# Nanobody swaps against a YbaK/aminoacyl-tRNA synthetase-associated domain protein

The target is a bacterial (Bacillota) YbaK/aminoacyl-tRNA synthetase-associated domain-containing protein; the binder is a nanobody. Nothing here has been tested at the bench: every structure and every outcome is computed. Residues are numbered sequentially along each chain shown.

Target sequence: MRVNNLRAQYIEFNNSFHTFEAAASEVKGSVNEFVKNICMIGEVGQLIVAIVKGEDRVSILRVSKVLNISHPRLITKKEVLEATGYPAGAVPSFGFEAIFLIDKKVTELEFVYTSGGSFNSLVKIHIRELLKANKGVVKRIRE

Starting binder sequence: EVQLVESGGGLVQAGGSLRLSCVASGITFGNGMVAWYRQPPGNERDWVATIINALIKYADSVKGRFTVSRDNAKNTLYLQMNSLEPEDTATYYCWDLRHNIWGQGTLVTVSS

The predicted pose of the binder on its target:
Amino acid sequence: MRVNNLRAQYIEFNNSFHTFEAAASEVKGSVNEFVKNICMIGEVGQLIVAIVKGEDRVSILRVSKVLNISHPRLITKKEVLEATGYPAGAVPSFGFEAIFLIDKKVTELEFVYTSGGSFNSLVKIHIRELLKANKGVVKRIRE
Amino acid sequence: EVQLVESGGGLVQAGGSLRLSCVASGITFGNGMVAWYRQPPGNERDWVATIINALIKYADSVKGRFTVSRDNAKNTLYLQMNSLEPEDTATYYCWDLRHNIWGQGTLVTVSS
């Protein structure tokens, strides 16, 4: 994927990462700069991706209210791969079609680290570029 | 200009089959989120199925009888309807969720 100008960087490592702490250590950064991508399926089969800081939890109730839908459910591992093309735990914050929601606290950062699509890759991306890439709706969706 | 055009509807006897098509112009379906809905006479639209990339979800009422497929070379979504019942009588619509665009619909009538 072409990364937008100088404000987004694809970073690949020799080792896999399984925690935010391990990934943050490798980029000599802070876990506070990391987001997670929580995938959900709505009642009519739509894919919803909620982007929150690694320290936060997604509120299903708030997601339902923001989208004016019945409560979505968390996606299964098989469904993640089929819907996004990425394995569970390695879904990036853009690069596939979904309804993206971005928690307001995430937009207070200058940049974030998100998955690069594998267990040994990250993308460092400025918030303005992320919003362009995924067309996400910015609302409080964390608990 | 973006359009979705459904076709393939008609009159069929119970137990029969039909294949509906939804052709997109002005956009490419690709791996995007596209759905089939139906509106029975005098009722609200009901969800039938959604396809996203390789994932397909069906409403319980049509599982095992209806099959969605996509032909990207023809920019077309299909709904194969088997073992049709009179309760399947409806106008069938396709919906591109990302662009929020509906087709005009195609009428399916299942006689007993």

In the starting model, the second binding loop (CDR2) does much of the work. Binder Ile52 packs on target Gln46, Leu47 and Ala83, while Leu55 packs on target Glu79, Glu82 and Ala83. Ala54 pairs backbone to backbone with target Glu82, and the Asn53 side chain hydrogen-bonds to that residue's backbone. Lys57 forms a salt bridge with target Glu79 but sits near the like-charged Arg73. Alongside, the side chains of Thr50 and framework Trp47 hydrogen-bond to the backbone of target Val44. Met33 in CDR1 packs on target Leu47 and Ala98, and its backbone bonds to Glu97. Arg98 in CDR3 forms a salt bridge with Glu97.

## 1. Isoleucine 52 to glutamate

This round changes a central CDR2 residue. Ile52 rests on target Gln46, Leu47 and Ala83, a largely nonpolar contact.

Against the target, isoleucine 52 to glutamate is predicted to make for a far worse binder, so the starting design remains the running best. The model settles on no reliable pose, so no new contacts can be read. A likely reason is that a charged side chain is a poor substitute for a greasy one beside Leu47 and Ala83.

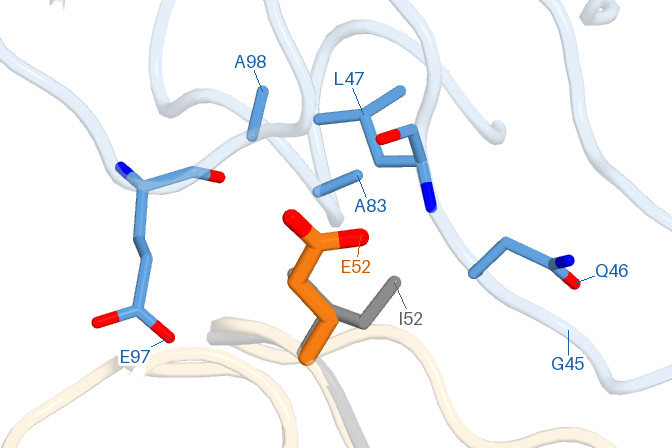
Close-up of isoleucine 52 to glutamate laid onto the earlier design's pose, with the old side chain gray, the new one orange and target residues including Gln46, Leu47 and Ala83 blue. Here and below, any dashes link polar atoms that lie close in one sampled model; the text counts only contacts that most of the models share.

## 2. Leucine 97 to tyrosine

Leu97 lies in CDR3 and makes only marginal contact with target Gln46. The swap brings in a larger, aromatic side chain with a hydroxyl.

Introducing leucine 97 to tyrosine into the binder is predicted to decrease its affinity for the target by a large margin; the running best stands. Tyr97 now packs on target Ile99, and Asn53 gains a hydrogen bond to the backbone of Ala83. Met33 picks up Gln46 but loses Ala98 and its backbone bond to Glu97, while Ile52 loses Gln46. The larger side chain probably disturbs its neighbors, at a cost its own new contact does not repay.

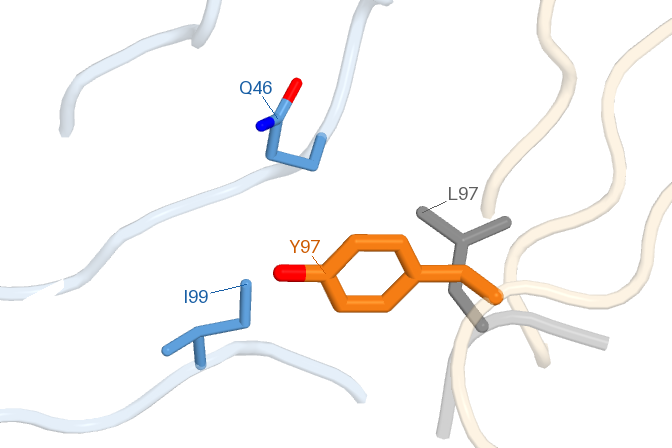
Close-up of leucine 97 to tyrosine, with target Gln46 and Ile99.

## 3. Glycine 32 to phenylalanine, methionine 33 to phenylalanine, asparagine 53 to glycine

Two swaps fall in CDR1 and one in CDR2. Gly32 only grazes target Glu97. Met33 packs on Leu47 and Ala98 and bonds to Glu97 through its backbone. Asn53 packs on Ala83 and hydrogen-bonds to the backbone of Glu82.

Scored the triple variant; the predicted verdict is strongly detrimental, and the running best is kept. No dependable pose emerges. Two bulky rings in CDR1 may crowd the site, but the three effects cannot be separated.

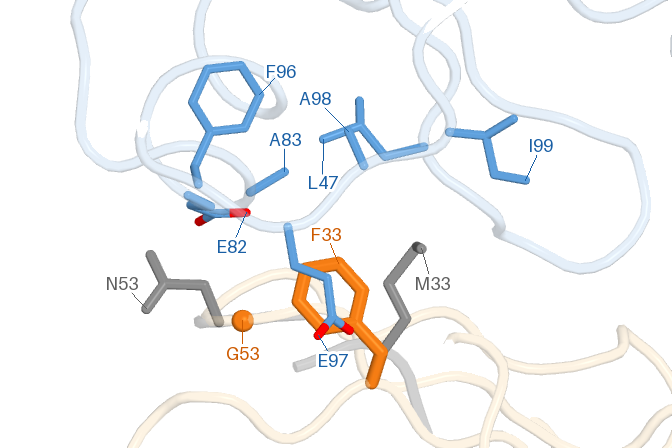
Close-up of methionine 33 to phenylalanine and asparagine 53 to glycine laid onto the earlier design's pose, near target Leu47, Glu82, Ala83 and Glu97.

## 4. Alanine 54 to asparagine

Ala54 sits in CDR2, where it packs on target Glu82 and shares a backbone-to-backbone hydrogen bond with it.

Against the target, alanine 54 to asparagine is predicted to make for a far worse binder, and the running best does not change. The modelled binder takes up a different pose, in which Asn54 holds no lasting contact with the target. The likely reason is size and polarity: the larger amide side chain may not fit where a small methyl group did.

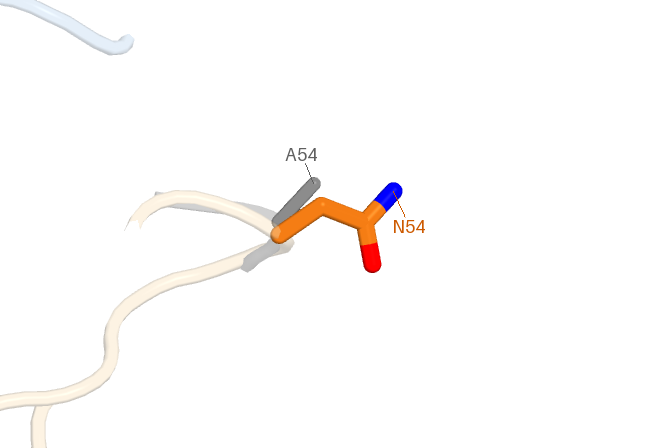
Close-up of alanine 54 to asparagine, with the old binder laid onto the new pose and no target residue close enough to be drawn.

## 5. Leucine 55 to proline, leucine 97 to valine, arginine 98 to glutamate

Leu55 packs on target Glu79, Glu82 and Ala83. Leu97 makes its slight contact with Gln46, and Arg98 forms a salt bridge with Glu97.

Introducing these three swaps together is predicted to decrease the binder's affinity for the target greatly; the running best is retained. The model offers no trustworthy pose. Placing glutamate 98 near target Glu97 would set negative against negative, a plausible contributor, though this round cannot isolate it.

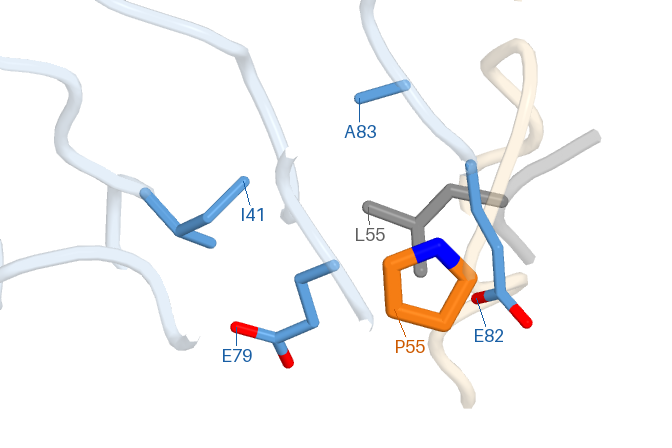
Close-up of leucine 55 to proline laid onto the earlier design's pose, with target Ile41, Glu79, Glu82 and Ala83.

## 6. Isoleucine 52 to tyrosine, asparagine 53 to glycine, leucine 55 to phenylalanine

All three swaps fall in CDR2. Ile52 covers target Gln46, Leu47 and Ala83; Asn53 bonds to the backbone of Glu82; Leu55 packs on Glu79, Glu82 and Ala83.

Scored the triple variant; the predicted verdict is heavily detrimental, leaving the running best in place. Again the pose is too uncertain to interpret. Two aromatic rings replacing mid-sized aliphatic side chains may be too large for the space, but the blame cannot be divided.

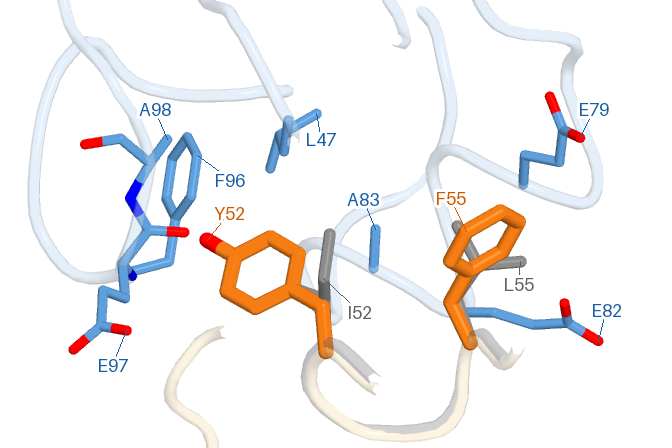
Close-up of isoleucine 52 to tyrosine and leucine 55 to phenylalanine laid onto the earlier design's pose, near target Leu47, Glu79, Glu82 and Ala83.

## 7. Alanine 54 to proline, leucine 55 to isoleucine, arginine 98 to lysine

Ala54 contributes the backbone pairing with target Glu82, Leu55 the packing beside it, and Arg98 the salt bridge with Glu97. Two of the swaps are conservative; proline is not.

Against the target, this combination is predicted to make for a far worse binder, and the running best carries on. No firm pose results. Proline has no backbone N-H to offer, which may disrupt the pairing at position 54, although the other two swaps could also contribute.

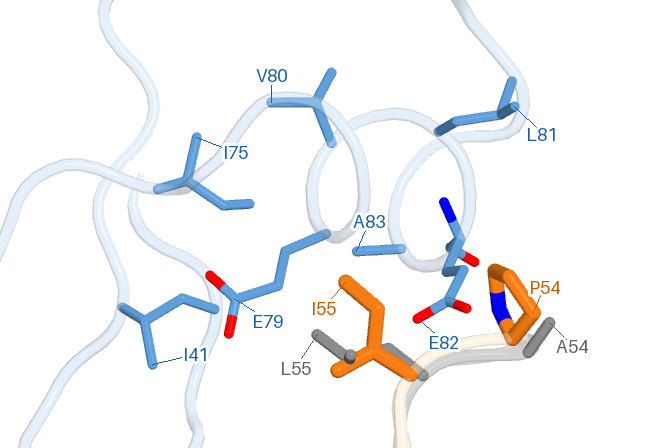
Close-up of alanine 54 to proline and leucine 55 to isoleucine laid onto the earlier design's pose, with target Glu79, Glu82 and Ala83 among the residues drawn.

## 8. Isoleucine 52 to glutamine, alanine 54 to tyrosine, leucine 55 to arginine

These neighbors supply the CDR2 contacts with target Leu47, Glu82 and Ala83. The swaps make two of them polar or charged and the third much larger.

Introducing the three swaps is predicted to decrease the binder's affinity for the target sharply; the running best is unaffected. The model finds no pose worth reading. Arginine 55 might have been expected to suit the nearby glutamates, but any such benefit does not rescue the set. Loss of nonpolar packing is a reasonable, unproven explanation.

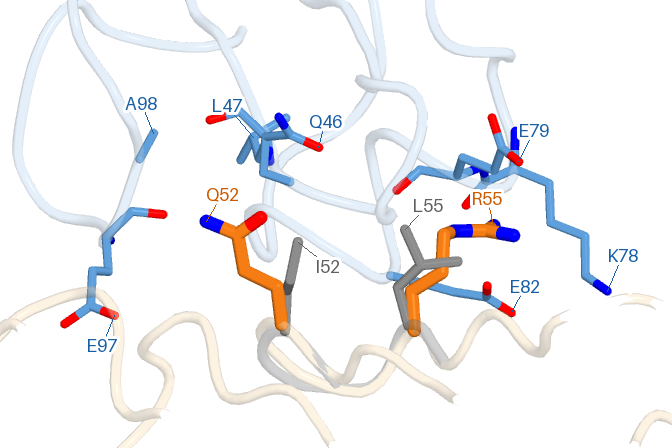
Close-up of isoleucine 52 to glutamine and leucine 55 to arginine laid onto the earlier design's pose, near target Leu47, Lys78, Glu79 and Glu82.

## 9. Glycine 32 to tyrosine, threonine 50 to tryptophan, asparagine 53 to tryptophan

Gly32 touches target Glu97 lightly. The Thr50 side chain hydrogen-bonds to the backbone of Val44 and packs on Gly45. Asn53 bonds to the backbone of Glu82.

Scored the triple variant; the predicted verdict is severely detrimental, and the running best holds. No reliable pose is available. Three large aromatic side chains replace small or modest ones, so crowding is the likely problem, with no single culprit identified.

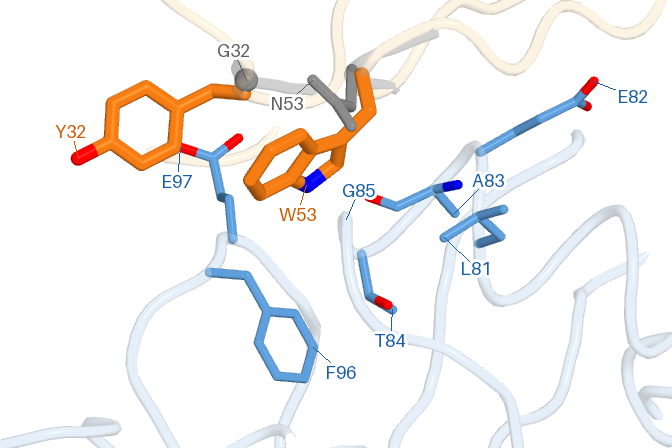
Close-up of glycine 32 to tyrosine and asparagine 53 to tryptophan laid onto the earlier design's pose, near target Glu82, Ala83 and Glu97.

## 10. Isoleucine 52 to valine, asparagine 53 to glycine, lysine 57 to leucine

Ile52 packs on target Gln46, Leu47 and Ala83, and Asn53 bonds to the backbone of Glu82. Lys57 packs on Gly45 and pairs with Glu79, but lies close to Arg73.

Against the target, this trio is predicted to make for a better binder, and all three swaps carry forward in a new running best. Val52 keeps Leu47 alone, and Gly53 only skims Glu82 and Ala83. Leu57 packs on Ile41 and Gly45. Met33 gains Gln46 but loses its backbone bond to Glu97. Exchanging a lysine near Arg73 for a greasy contact with Ile41 may outweigh the lost salt bridge, though the gain belongs to the trio.

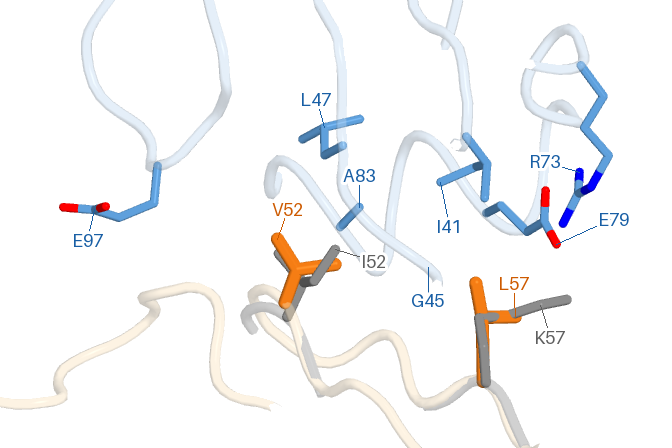
Close-up of isoleucine 52 to valine and lysine 57 to leucine, with target Ile41, Gly45, Leu47, Arg73 and Glu79 among the residues drawn.

## 11. Leucine 97 to phenylalanine

In the new running best, Leu97 packs on target Gln46. This swap puts an aromatic ring there, without tyrosine's hydroxyl.

Introducing leucine 97 to phenylalanine is predicted to increase the binder's affinity for the target, so it joins the running best. Phe97 packs on both Val44 and Gln46, Met33 regains its backbone bond to Glu97, and Trp47 adds packing on Gly45. The wider nonpolar surface probably helps. Tyrosine 97 fared badly earlier, but in a different background, so the hydroxyl is only a suspect.

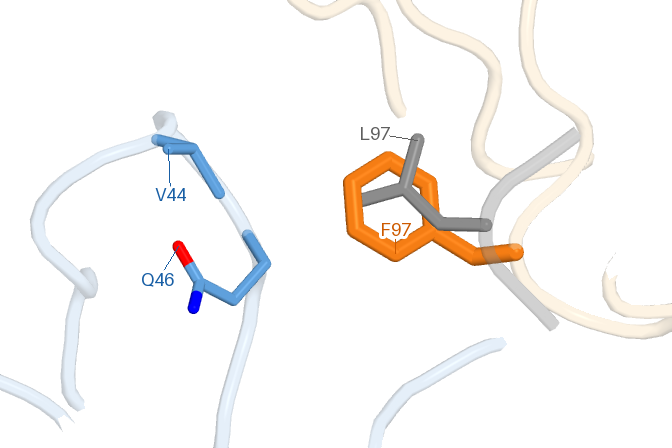
Close-up of leucine 97 to phenylalanine, with target Val44 and Gln46.

## 12. Glycine 53 to glutamine, alanine 54 to glycine, leucine 55 to glycine

Gly53 skims target Glu82 and Ala83, Ala54 pairs with Glu82, and Leu55 packs on Glu79, Glu82 and Ala83.

Scored the triple variant; the predicted verdict is strongly detrimental, and the running best stays put. The pose is not dependable. Glycine 55 has no side chain with which to replace leucine's packing, a likely but unisolated cause.

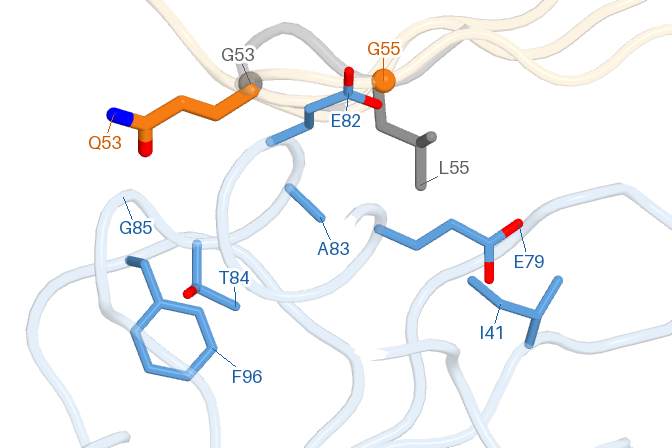
Close-up of glycine 53 to glutamine and leucine 55 to glycine laid onto the earlier design's pose, near target Glu79, Glu82 and Ala83.

## 13. Valine 52 to tyrosine

Val52 packs on target Leu47 from the middle of CDR2.

Against the target, valine 52 to tyrosine is predicted to make for a far worse binder; the running best persists. No confident placement follows. As this swap stands alone, the loss is its own, and the probable reason is that a large ring does not fit where a compact side chain did.

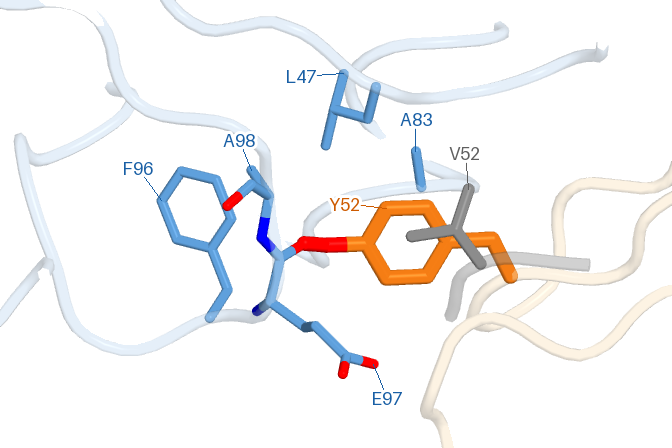
Close-up of valine 52 to tyrosine, with target Leu47, Ala83, Phe96, Glu97 and Ala98.

## 14. Leucine 55 to valine

Leu55 packs on target Glu79, Glu82 and Ala83. Valine is also nonpolar, but shorter.

Introducing leucine 55 to valine is predicted to decrease the binder's affinity for the target by a wide margin, and the running best is unchanged. The model gives no clear pose. Reduced reach may explain part of this, but the contacts do not show why so small a trim costs so much.

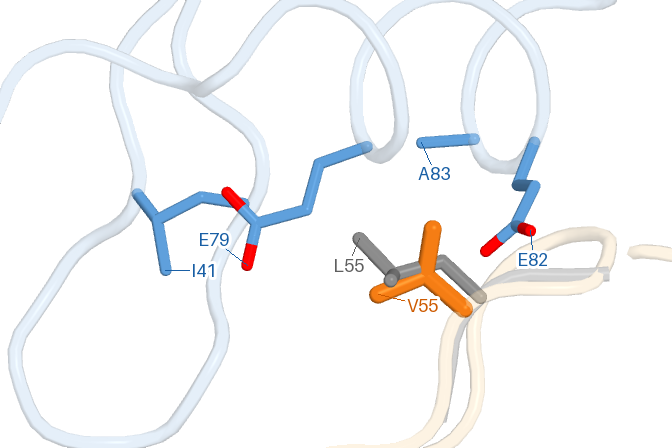
Close-up of leucine 55 to valine, with target Ile41, Glu79, Glu82 and Ala83.

## 15. Methionine 33 to isoleucine, valine 52 to glycine, glycine 53 to asparagine

Met33 packs on target Gln46, Leu47, Ala98 and Ile99, and its backbone bonds to Glu97. Val52 packs on Leu47, while Gly53 makes slight contact with Glu82 and Ala83.

Scored the triple variant; the predicted verdict is markedly detrimental, and the running best remains. No solid pose appears. Less nonpolar cover over Leu47 is a plausible cause, though the swaps cannot be told apart.

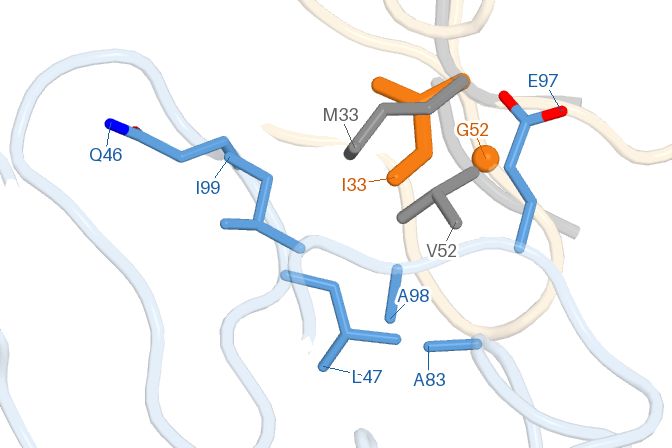
Close-up of methionine 33 to isoleucine and valine 52 to glycine laid onto the earlier design's pose, near target Gln46, Leu47, Glu97 and Ala98.

## The final design

The overall best is the round 11 design, carrying valine 52, glycine 53, leucine 57 and phenylalanine 97. It is predicted to be far better than the start, with a confident modelled interface.

Final binder sequence: EVQLVESGGGLVQAGGSLRLSCVASGITFGNGMVAWYRQPPGNERDWVATIVGALILYADSVKGRFTVSRDNAKNTLYLQMNSLEPEDTATYYCWDFRHNIWGQGTLVTVSS

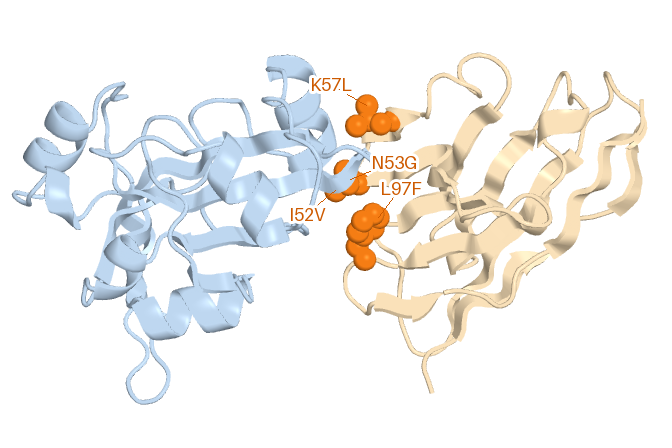
The whole final complex, with the target pale blue, the binder pale orange and the side chains that differ from the start shown as orange spheres.

## What this target wants from a binder

The predictions favor a compact, nonpolar CDR2 against target Leu47, Ala83 and Ile41. Position 52 wants a modest aliphatic side chain: glutamate and tyrosine each fail alone, while valine succeeds within a trio. Position 55 favors leucine, since even valine alone is costly. Position 54 favors alanine, which keeps the backbone pairing with target Glu82; asparagine alone loses it. Glycine is tolerated at 53 in the best design, although it also appears in failed sets. Leucine at 57 looks favorable beside Ile41 and Gly45, but was never tested alone.

In CDR3, phenylalanine at 97 is the clearest single gain, covering target Val44 and Gln46. Keeping Met33, Trp47, Thr50 and Arg98 is the cautious choice: they hold contacts in the final model, and the swaps tried at 33, 50 and 98 appeared only in failed combinations. What to avoid is charge at position 52, bulk at 52, and trimming at 55; stacking several large aromatic swaps into CDR1 and CDR2 also fares poorly.